The target is a Fic/DOC family protein from Tindallia californiensis.

Target sequence: MGDILDPKIEENTNHHVTDVVNYIKGSQCATKRLRELPICNRLMKETHAILLKDVRGEEKNPGEFRRSQNWIGPSGSTLNTALYIPPNVEDMEEAMAGLEKFINEEDNLDSLIKIALIHYQFETIHPFLDGNGKIGRLLNNLFLMETGILRIDVKKNQRRVGSFLQCSIKCGK

Starting minibinder sequence: NSERLETIVTFVILIMIIDLIIEILLNGPDDDSESDLLTFIIDIIDLLEMYRDEIERRKEEEEQ

The predicted pose of the binder on its target:
Amino acid sequence: MGDILDPKIEENTNHHVTDVVNYIKGSQCATKRLRELPICNRLMKETHAILLKDVRGEEKNPGEFRRSQNWIGPSGSTLNTALYIPPNVEDMEEAMAGLEKFINEEDNLDSLIKIALIHYQFETIHPFLDGNGKIGRLLNNLFLMETGILRIDVKKNQRRVGSFLQCSIKCGK
Amino acid sequence: NSERLETIVTFVILIMIIDLIIEILLNGPDDDSESDLLTFIIDIIDLLEMYRDEIERRKEEEEQ
Repeated sequence: MGDILDPKIEENTNHHVTDVVNYIKGSQCATKRLRELPICNRLMKETHAILLKDVRGEEKNPGEFRRSQNWIGPSGSTLNTALYIPPNVEDMEEAMAGLEKFINEEDNLDSLIKIALIHYQFETIHPFLDGNGKIGRLLNNLFLMETGILRIDVKKNQRRVGSFLQCSIKCGK
Repeated sequence: NSERLETIVTFVILIMIIDLIIEILLNGPDDDSESDLLTFIIDIIDLLEMYRDEIERRKEEEEQ
């Protein structure tokens, strides 16, 4: 009760902690899932379900691509005032199918270019109602892991991330 | 090689930084900004630790 520095921060403290815990769990689960699945729409949806569990209620469709038009812009923006309008649902579904194929096809593209194209396409397609930024960043790390550019020891990685969170919580005193 | 790996990791970090900046510019700060920043920091730490582990692994393989 003695940690009230900003009323907004206090009111959302449980949501921030849940978001971070879910992100760590989702990232770890997605990393393990790469042993069974390539980077694909199913993997993204499974991870998204974990990320949004119990955070903003079920209205953000955890684990599902959006079924309505979205837009990007400052708070209070409408479809008519948005800075960017992603594809409609039908085009978004088609674009995500194309992206999934692009990620997994063999090509002669430089890895730097391929990572940038994957990230750019995902964010411009904007297939989720919420959490696109988190999934977009995770895709970069997953691509490096799946292609073998970076190899990961799941046990070692889990221990380090957990220790960081414990230290961050304690040092907040 | 090690130089190529360093370049790729640096580029990915740059992409993540630019993406975060663009998100803030387009949407403005909101209730989710702290969570986005914290998860971004986690992503950077994970990436840097994977990079360090990979460099150590390559060094061990060369010594054997």

Every structure and outcome here is a computed prediction, and none has been checked by experiment.

## Trial 1: position 40

Problem: The mutation is F to Y at position 40, in the binder's second helix, where phenylalanine rests against target R137. Would the variant be predicted to bind weaker than its parent, the starting design, or stronger?

Solution: Probably neither; the predictions are roughly equal, and the parent stays. Tyrosine keeps the packing and hydrogen-bonds to R137, but gains and losses elsewhere may cancel any benefit.

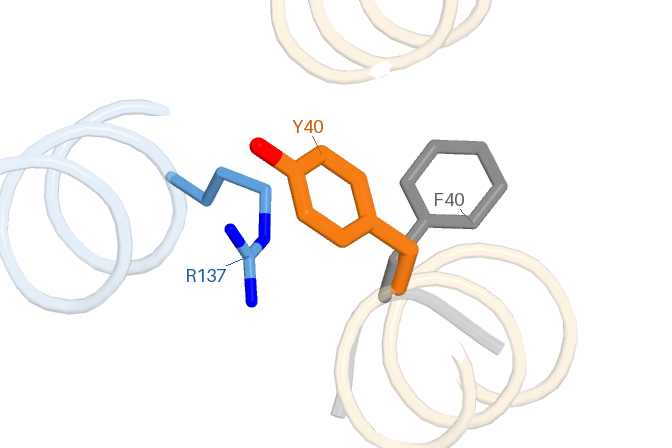
F to Y at position 40 beside target R137, with the old side chain gray, the new one orange and target residues blue. Dashes in these pictures mark polar contacts in a single prediction; the discussion ignores those that don't recur across predictions.

## Trial 2: position 49

Problem: Binder E49, in the second helix, packs against target R160 and forms a salt bridge with it. With E to Q at position 49, is affinity predicted to fall or rise?

Solution: Neither, in the model, so the parent is kept. Neutral glutamine only brushes target N157, R160 and V161, suggesting that the salt bridge contributes little.

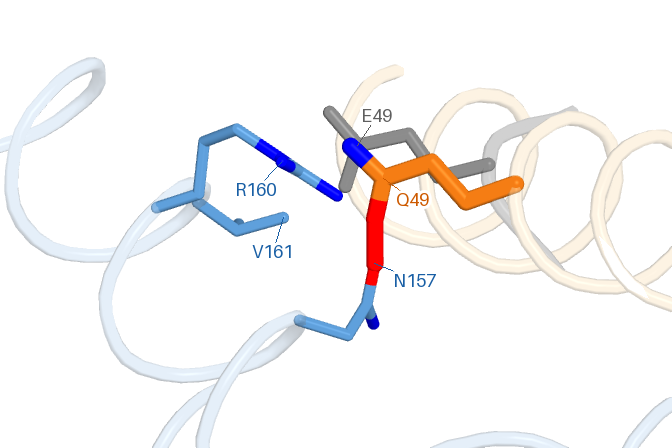
E to Q at position 49, with target N157, R160 and V161.

## Trial 3: positions 15 and 56

Problem: Binder I15, in the first helix, lies against target A116 and H119, while E56 grazes target K156. Would you expect I to H at position 15, with E to W at position 56, to loosen the binder's hold?

Solution: Yes, the predicted hold loosens greatly, and both are discarded. The model cannot place this variant reliably. Polar histidine may suit the packing site poorly, though the tryptophan could also be responsible.

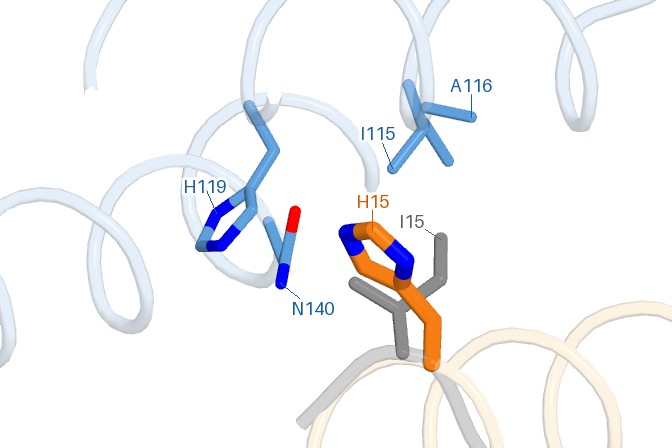
I to H at position 15, with target I115, A116, H119 and N140.

## Trial 4: positions 54 and 61

Problem: Late in the binder's second helix, E54 leans on target L150 and E61 pairs with target R151. After E to I at position 54 and E to W at position 61, is modelled binding more or less avid?

Solution: Far less avid in the model, which finds no dependable arrangement; the parent stays. Removing both acids near positively charged R151 is a plausible cause, but their effects cannot be separated.

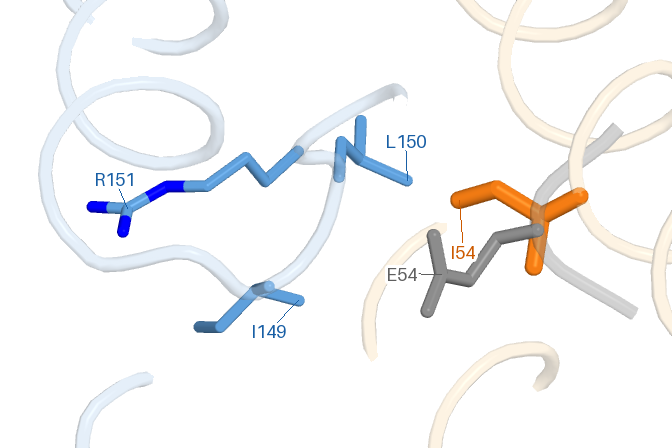
E to I at position 54, with target I149, L150 and R151.

## Trial 5: position 27

Problem: Binder N27 ends the first helix and skims the target loop from I72 to S75. Is predicted binding worse or better with N to E at position 27?

Solution: Neither; the prediction is about unchanged, and the mutation is dropped. Glutamate packs against target I72, but binder I42 loses contact with target Y23, perhaps an even trade.

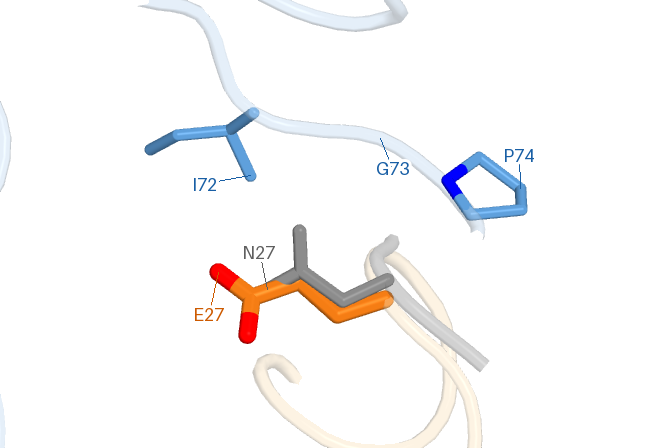
N to E at position 27, with target I72, G73 and P74.

## Trial 6: positions 32 and 58

Problem: Opening the binder's second helix, D32 forms a salt bridge with target R56 but sits near the like charge of target D130. Binder R58 hardly reaches target I149. Would D to L at position 32, with R to Y at position 58, give weaker or stronger predicted binding?

Solution: Much weaker, the model says, and the parent remains. No trustworthy complex emerges, so contacts cannot explain the result. Leucine may be poorly suited to charged surroundings, but either mutation could be responsible.

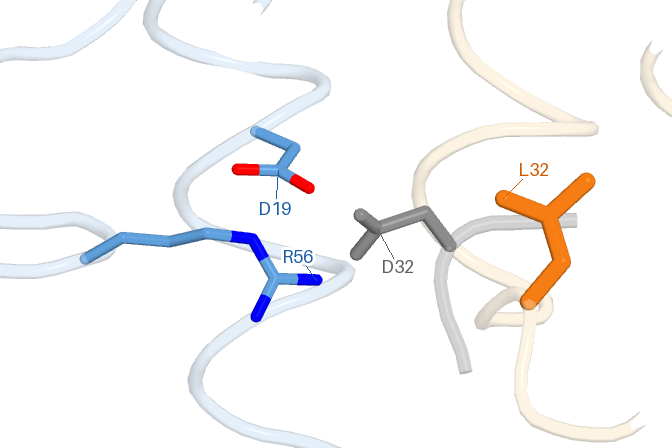
D to L at position 32, with the variant laid onto the parent's pose near target D19 and R56.

## Trial 7: positions 39 and 54

Problem: Binder T39, in the second helix, packs against target Y23 and K134 and hydrogen-bonds to R137; binder E54 touches target L150. Does T to L at position 39, with E to H at position 54, lose or gain predicted affinity?

Solution: It loses a great deal in the prediction and is discarded. Leucine gives up the hydrogen bond but adds target V20 to its packing, while histidine scarcely meets L150. Binder D19 and E23 gain salt bridges to target R137, to no net benefit. Losing E54 is a suspect again, though leucine's shape may also matter.

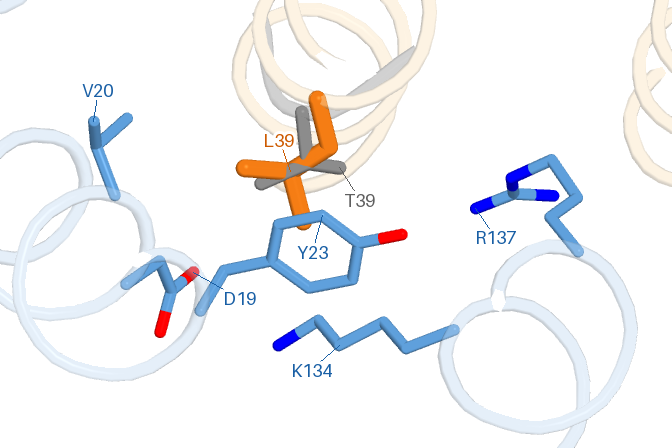
T to L at position 39, with target D19, V20, Y23, K134 and R137.

## Trial 8: positions 7 and 31

Problem: Binder T7 brushes target L112, and D31, in the loop between the binder's helices, brushes target H16 and R56. Would you expect T to S at position 7, with D to E at position 31, to loosen the hold?

Solution: Yes, the modelled hold loosens, so neither is kept. Both new residues remain marginal to the interface, and binder I42 slips off target Y23. These contacts offer no clear explanation.

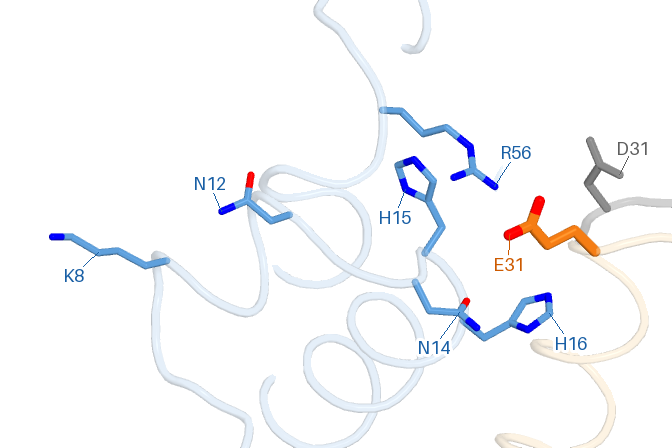
D to E at position 31, with target K8, N12, N14, H15, H16 and R56.

## Trial 9: position 8

Problem: In the binder's first helix, I8 nestles against target L112 and I149. After I to V at position 8, is the binder expected to bind more or less avidly?

Solution: Less avidly, the prediction suggests, and the parent stays. Valine still meets L112 but no longer reaches I149. Isoleucine's extra carbon probably lets it span this hydrophobic patch.

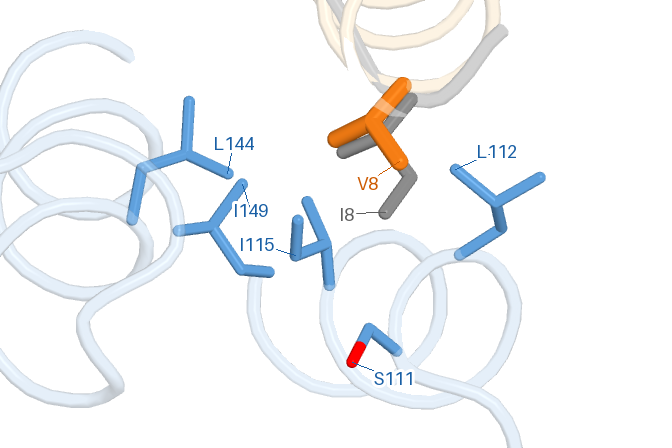
I to V at position 8, with target S111, L112, I115, L144 and I149.

## Trial 10: positions 11 and 37

Problem: Binder F11, in the first helix, covers target L112 and A116, while L37 has no consistent target contact. Is predicted binding worse or better with F to V at position 11 and L to I at position 37?

Solution: Better, by prediction, and this variant becomes the parent. Valine touches only L112, I37 stays off the interface, and binder D36 gains a backbone hydrogen bond to target R137. Less bulk may help the helices settle, but neither mutation can be credited alone.

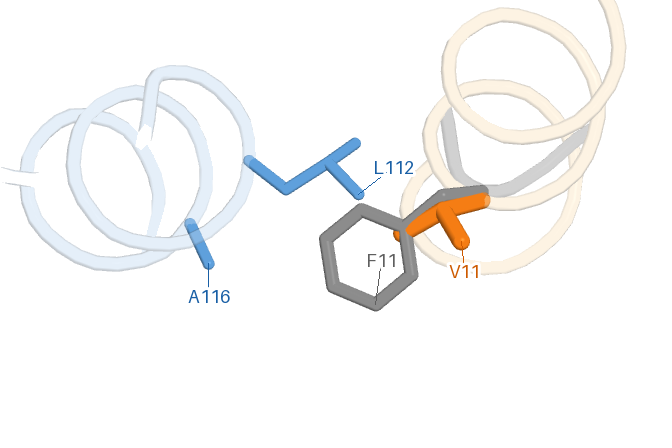
F to V at position 11, with target L112 and A116.

## Trial 11: positions 5 and 36

Problem: Binder L5 rests on target L150. Binder D36 forms a salt bridge with target K134, besides its backbone bond to R137. Would L to G at position 5, with D to F at position 36, make predicted binding weaker or stronger?

Solution: Far weaker in the model, with no reliable placement; both are dropped. Glycine removes a hydrophobic side chain and tends to destabilize helices, while phenylalanine cannot pair with lysine's charge. Either could account for the result.

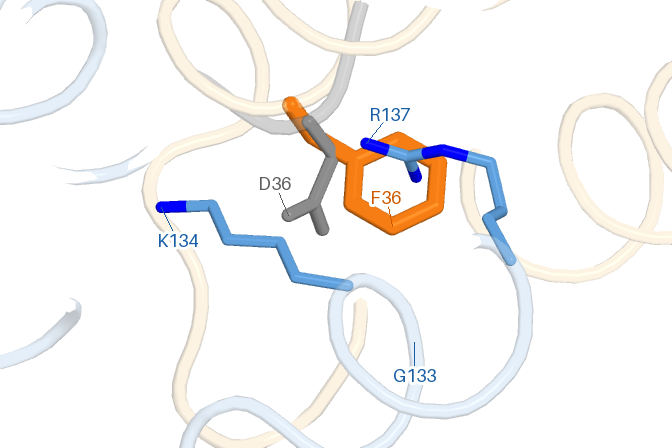
D to F at position 36, with target G133, K134 and R137.

## Trial 12: position 43

Problem: Midway along the binder's second helix, D43 packs against and hydrogen-bonds to target Y23, and forms a salt bridge with R137. With D to Q at position 43, is affinity predicted to fall or rise?

Solution: Predicted affinity rises, making this the new parent. Glutamine packs against and hydrogen-bonds to both Y23 and R137. It also bonds to the backbone of target K134, and its own backbone bonds to target N141. R137 now forms salt bridges with binder D19 and E23, while losing contacts with D36, T39 and F40. Glutamine's longer reach, and its ability to donate as well as accept hydrogen bonds, probably suit this polar site.

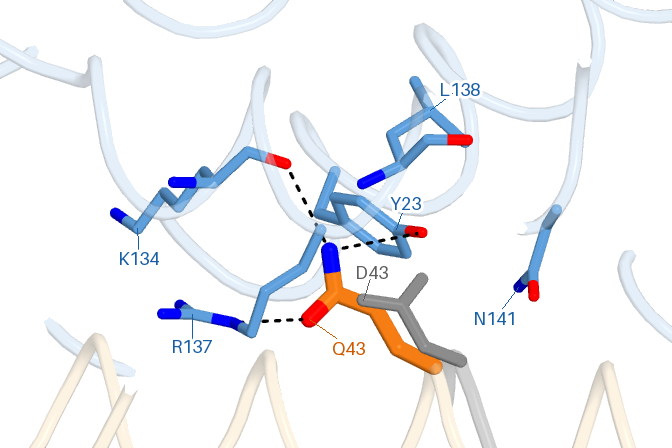
D to Q at position 43, with target Y23, K134, R137, L138 and N141.

## Trial 13: position 54

Problem: In this parent, binder E54 packs against target L150 and R151, engaging R151 through both a salt bridge and a bond to its backbone. Would you expect E to M at position 54 to loosen the hold?

Solution: Yes, it is predicted to loosen, so glutamate stays. Methionine retains only the L150 contact, and binder R57 and E61 also lose polar links to R151. This single mutation suggests that packing cannot replace the acid, consistent with the isoleucine and histidine variants.

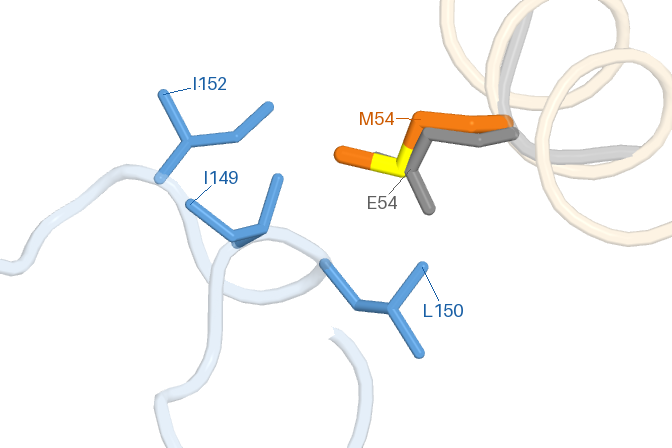
E to M at position 54, with the parent laid onto the new pose near target I149, L150 and I152.

## Trial 14: position 31

Problem: The binder's loop residue D31 only grazes target H16. After D to N at position 31, is modelled binding more or less avid?

Solution: Apparently neither; modelled binding looks unchanged, and the parent stays. The backbone of N31 hydrogen-bonds to H16, which needs no particular side chain. The charge here seems dispensable.

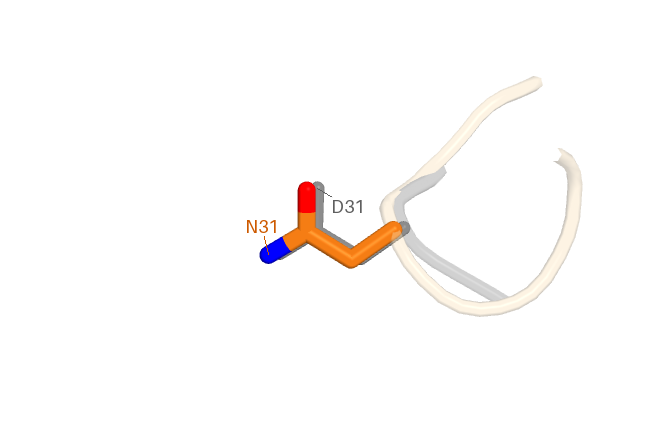
D to N at position 31, with no target residue close enough to be drawn.

## Trial 15: positions 26 and 32

Problem: Binder L26, late in the first helix, lies against target I72 and L83, and binder D32 pairs with target R56. Is predicted binding worse or better with L to E at position 26 and D to S at position 32?

Solution: Worse, as computed, and both are discarded. Glutamate keeps leucine's contacts, serine hardly reaches R56, and distant links to target R151 disappear. A charge against hydrophobic I72 and L83 is plausibly costly, though this trial does not isolate it.

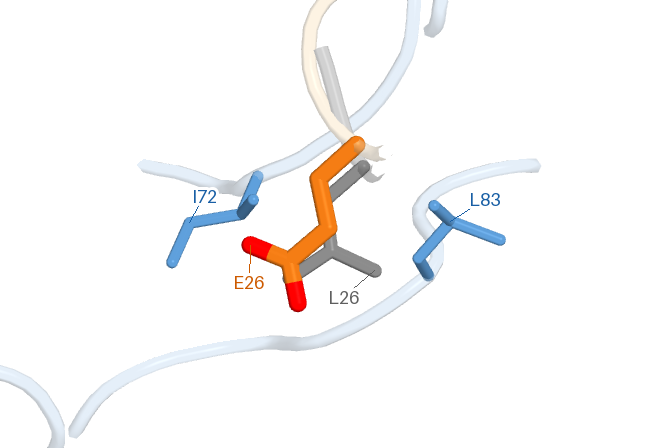
L to E at position 26, with target I72 and L83.

## Trial 16: position 46

Problem: Within the binder's second helix, D46 lightly touches target Y23, S27 and N141. Would D to P at position 46 give weaker or stronger predicted binding?

Solution: Probably neither; the predictions are similar, and the parent is kept. Proline usually strains a helix, but here it packs against target I152. That may compensate, alongside gains and losses elsewhere.

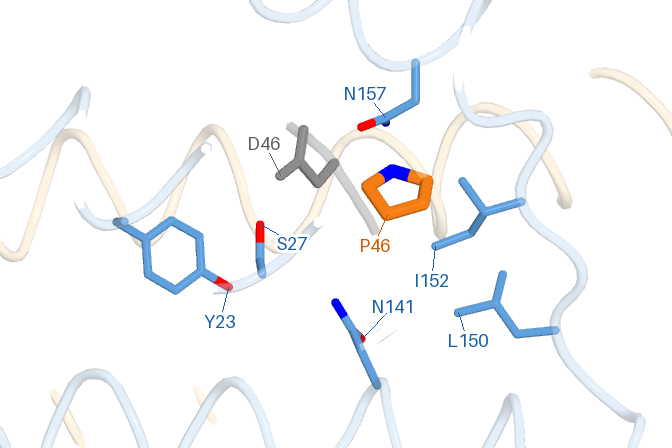
D to P at position 46, with target Y23, S27, N141, L150, I152 and N157.

## Trial 17: positions 27 and 39

Problem: Binder N27 skims the target's I72 loop, and binder T39 packs against target Y23 and K134. Does N to K at position 27, with T to I at position 39, lose or gain predicted affinity?

Solution: It gains predicted affinity and becomes the parent. Lysine rests on I72, isoleucine extends its packing to target D19 and V20, and binder F40 regains target R137. Isoleucine keeps threonine's branching near the backbone, unlike the earlier leucine, and may fill the site better. Still, neither mutation is tested alone.

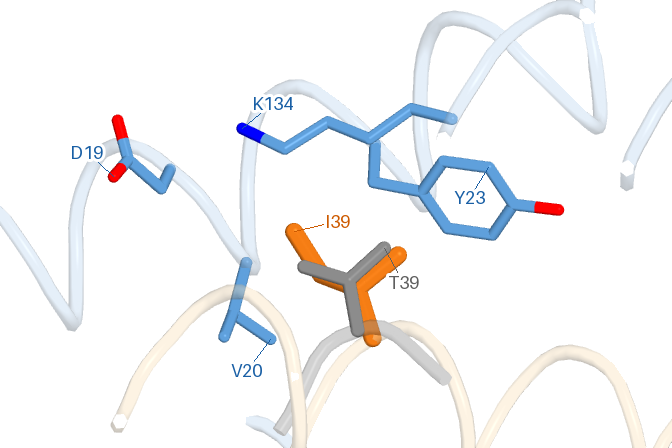
T to I at position 39, with target D19, V20, Y23 and K134.

## Trial 18: positions 32 and 34

Problem: Binder D32 pairs with target R56 near target D130, and binder E34 leans on target H16. Would you expect D to N at position 32, with E to P at position 34, to loosen the hold?

Solution: No, the predicted hold is about the same, and the parent stays. Asparagine makes no lasting contact, shedding attraction and repulsion together, so the salt bridge seems inessential. Proline still meets H16 and is probably tolerated because it sits near the helix's start.

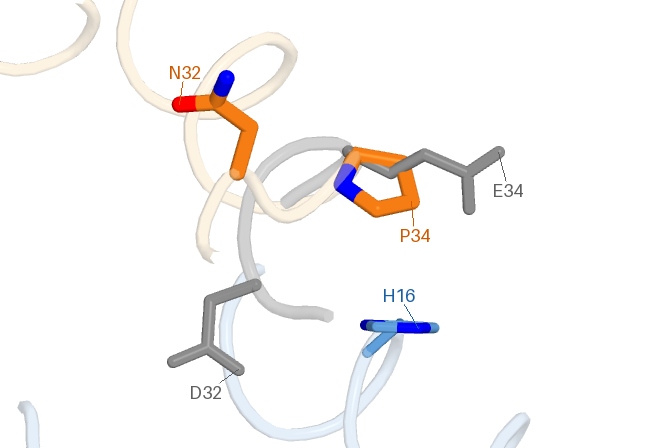
D to N at position 32 and E to P at position 34, with the parent laid onto the new pose near target H16.

## What the predictions favor

The best design comes from trial 17 and is predicted to bind far better than the start, with a confidently modelled interface. It carries F to V at position 11, N to K at position 27, L to I at position 37, T to I at position 39 and D to Q at position 43.

Final sequence: NSERLETIVTVVILIMIIDLIIEILLKGPDDDSESDILIFIIQIIDLLEMYRDEIERRKEEEEQ

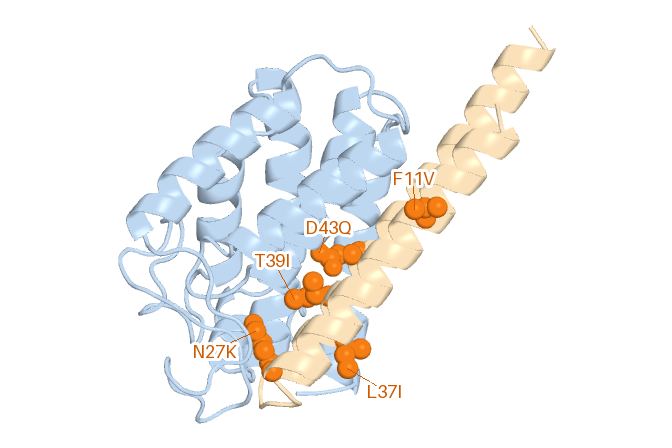
The final complex, with the target pale blue, the binder pale orange and side chains that differ from the start as orange spheres.

The predictions favor hydrophobic side chains along the binder's first helix: L5, I8, V11, V12 and I15 cover target L112, I115, A116, I149 and L150, while L26 meets target I72 and L83. Position 8 needs isoleucine's reach, whereas valine suffices at 11. On the second helix, binder L38, I39 and I42 cover target V20, Y23 and I24.

Among polar contacts, the clearest predicted preferences are glutamine at binder position 43, linking target Y23, K134 and R137, and glutamate at 54, facing target R151. The favored design also keeps acids at 19 and 23 for R137, at 36 for K134 and at 61 for R151. The salt bridges from binder positions 32 and 49 appear less important.

The predictions argue against shortening binder I8 or replacing E54. On the weaker evidence of paired mutations, they also discourage glycine or polar residues at hydrophobic positions 5, 15 and 26, and large hydrophobic residues in place of the acids at 32, 36 and 61.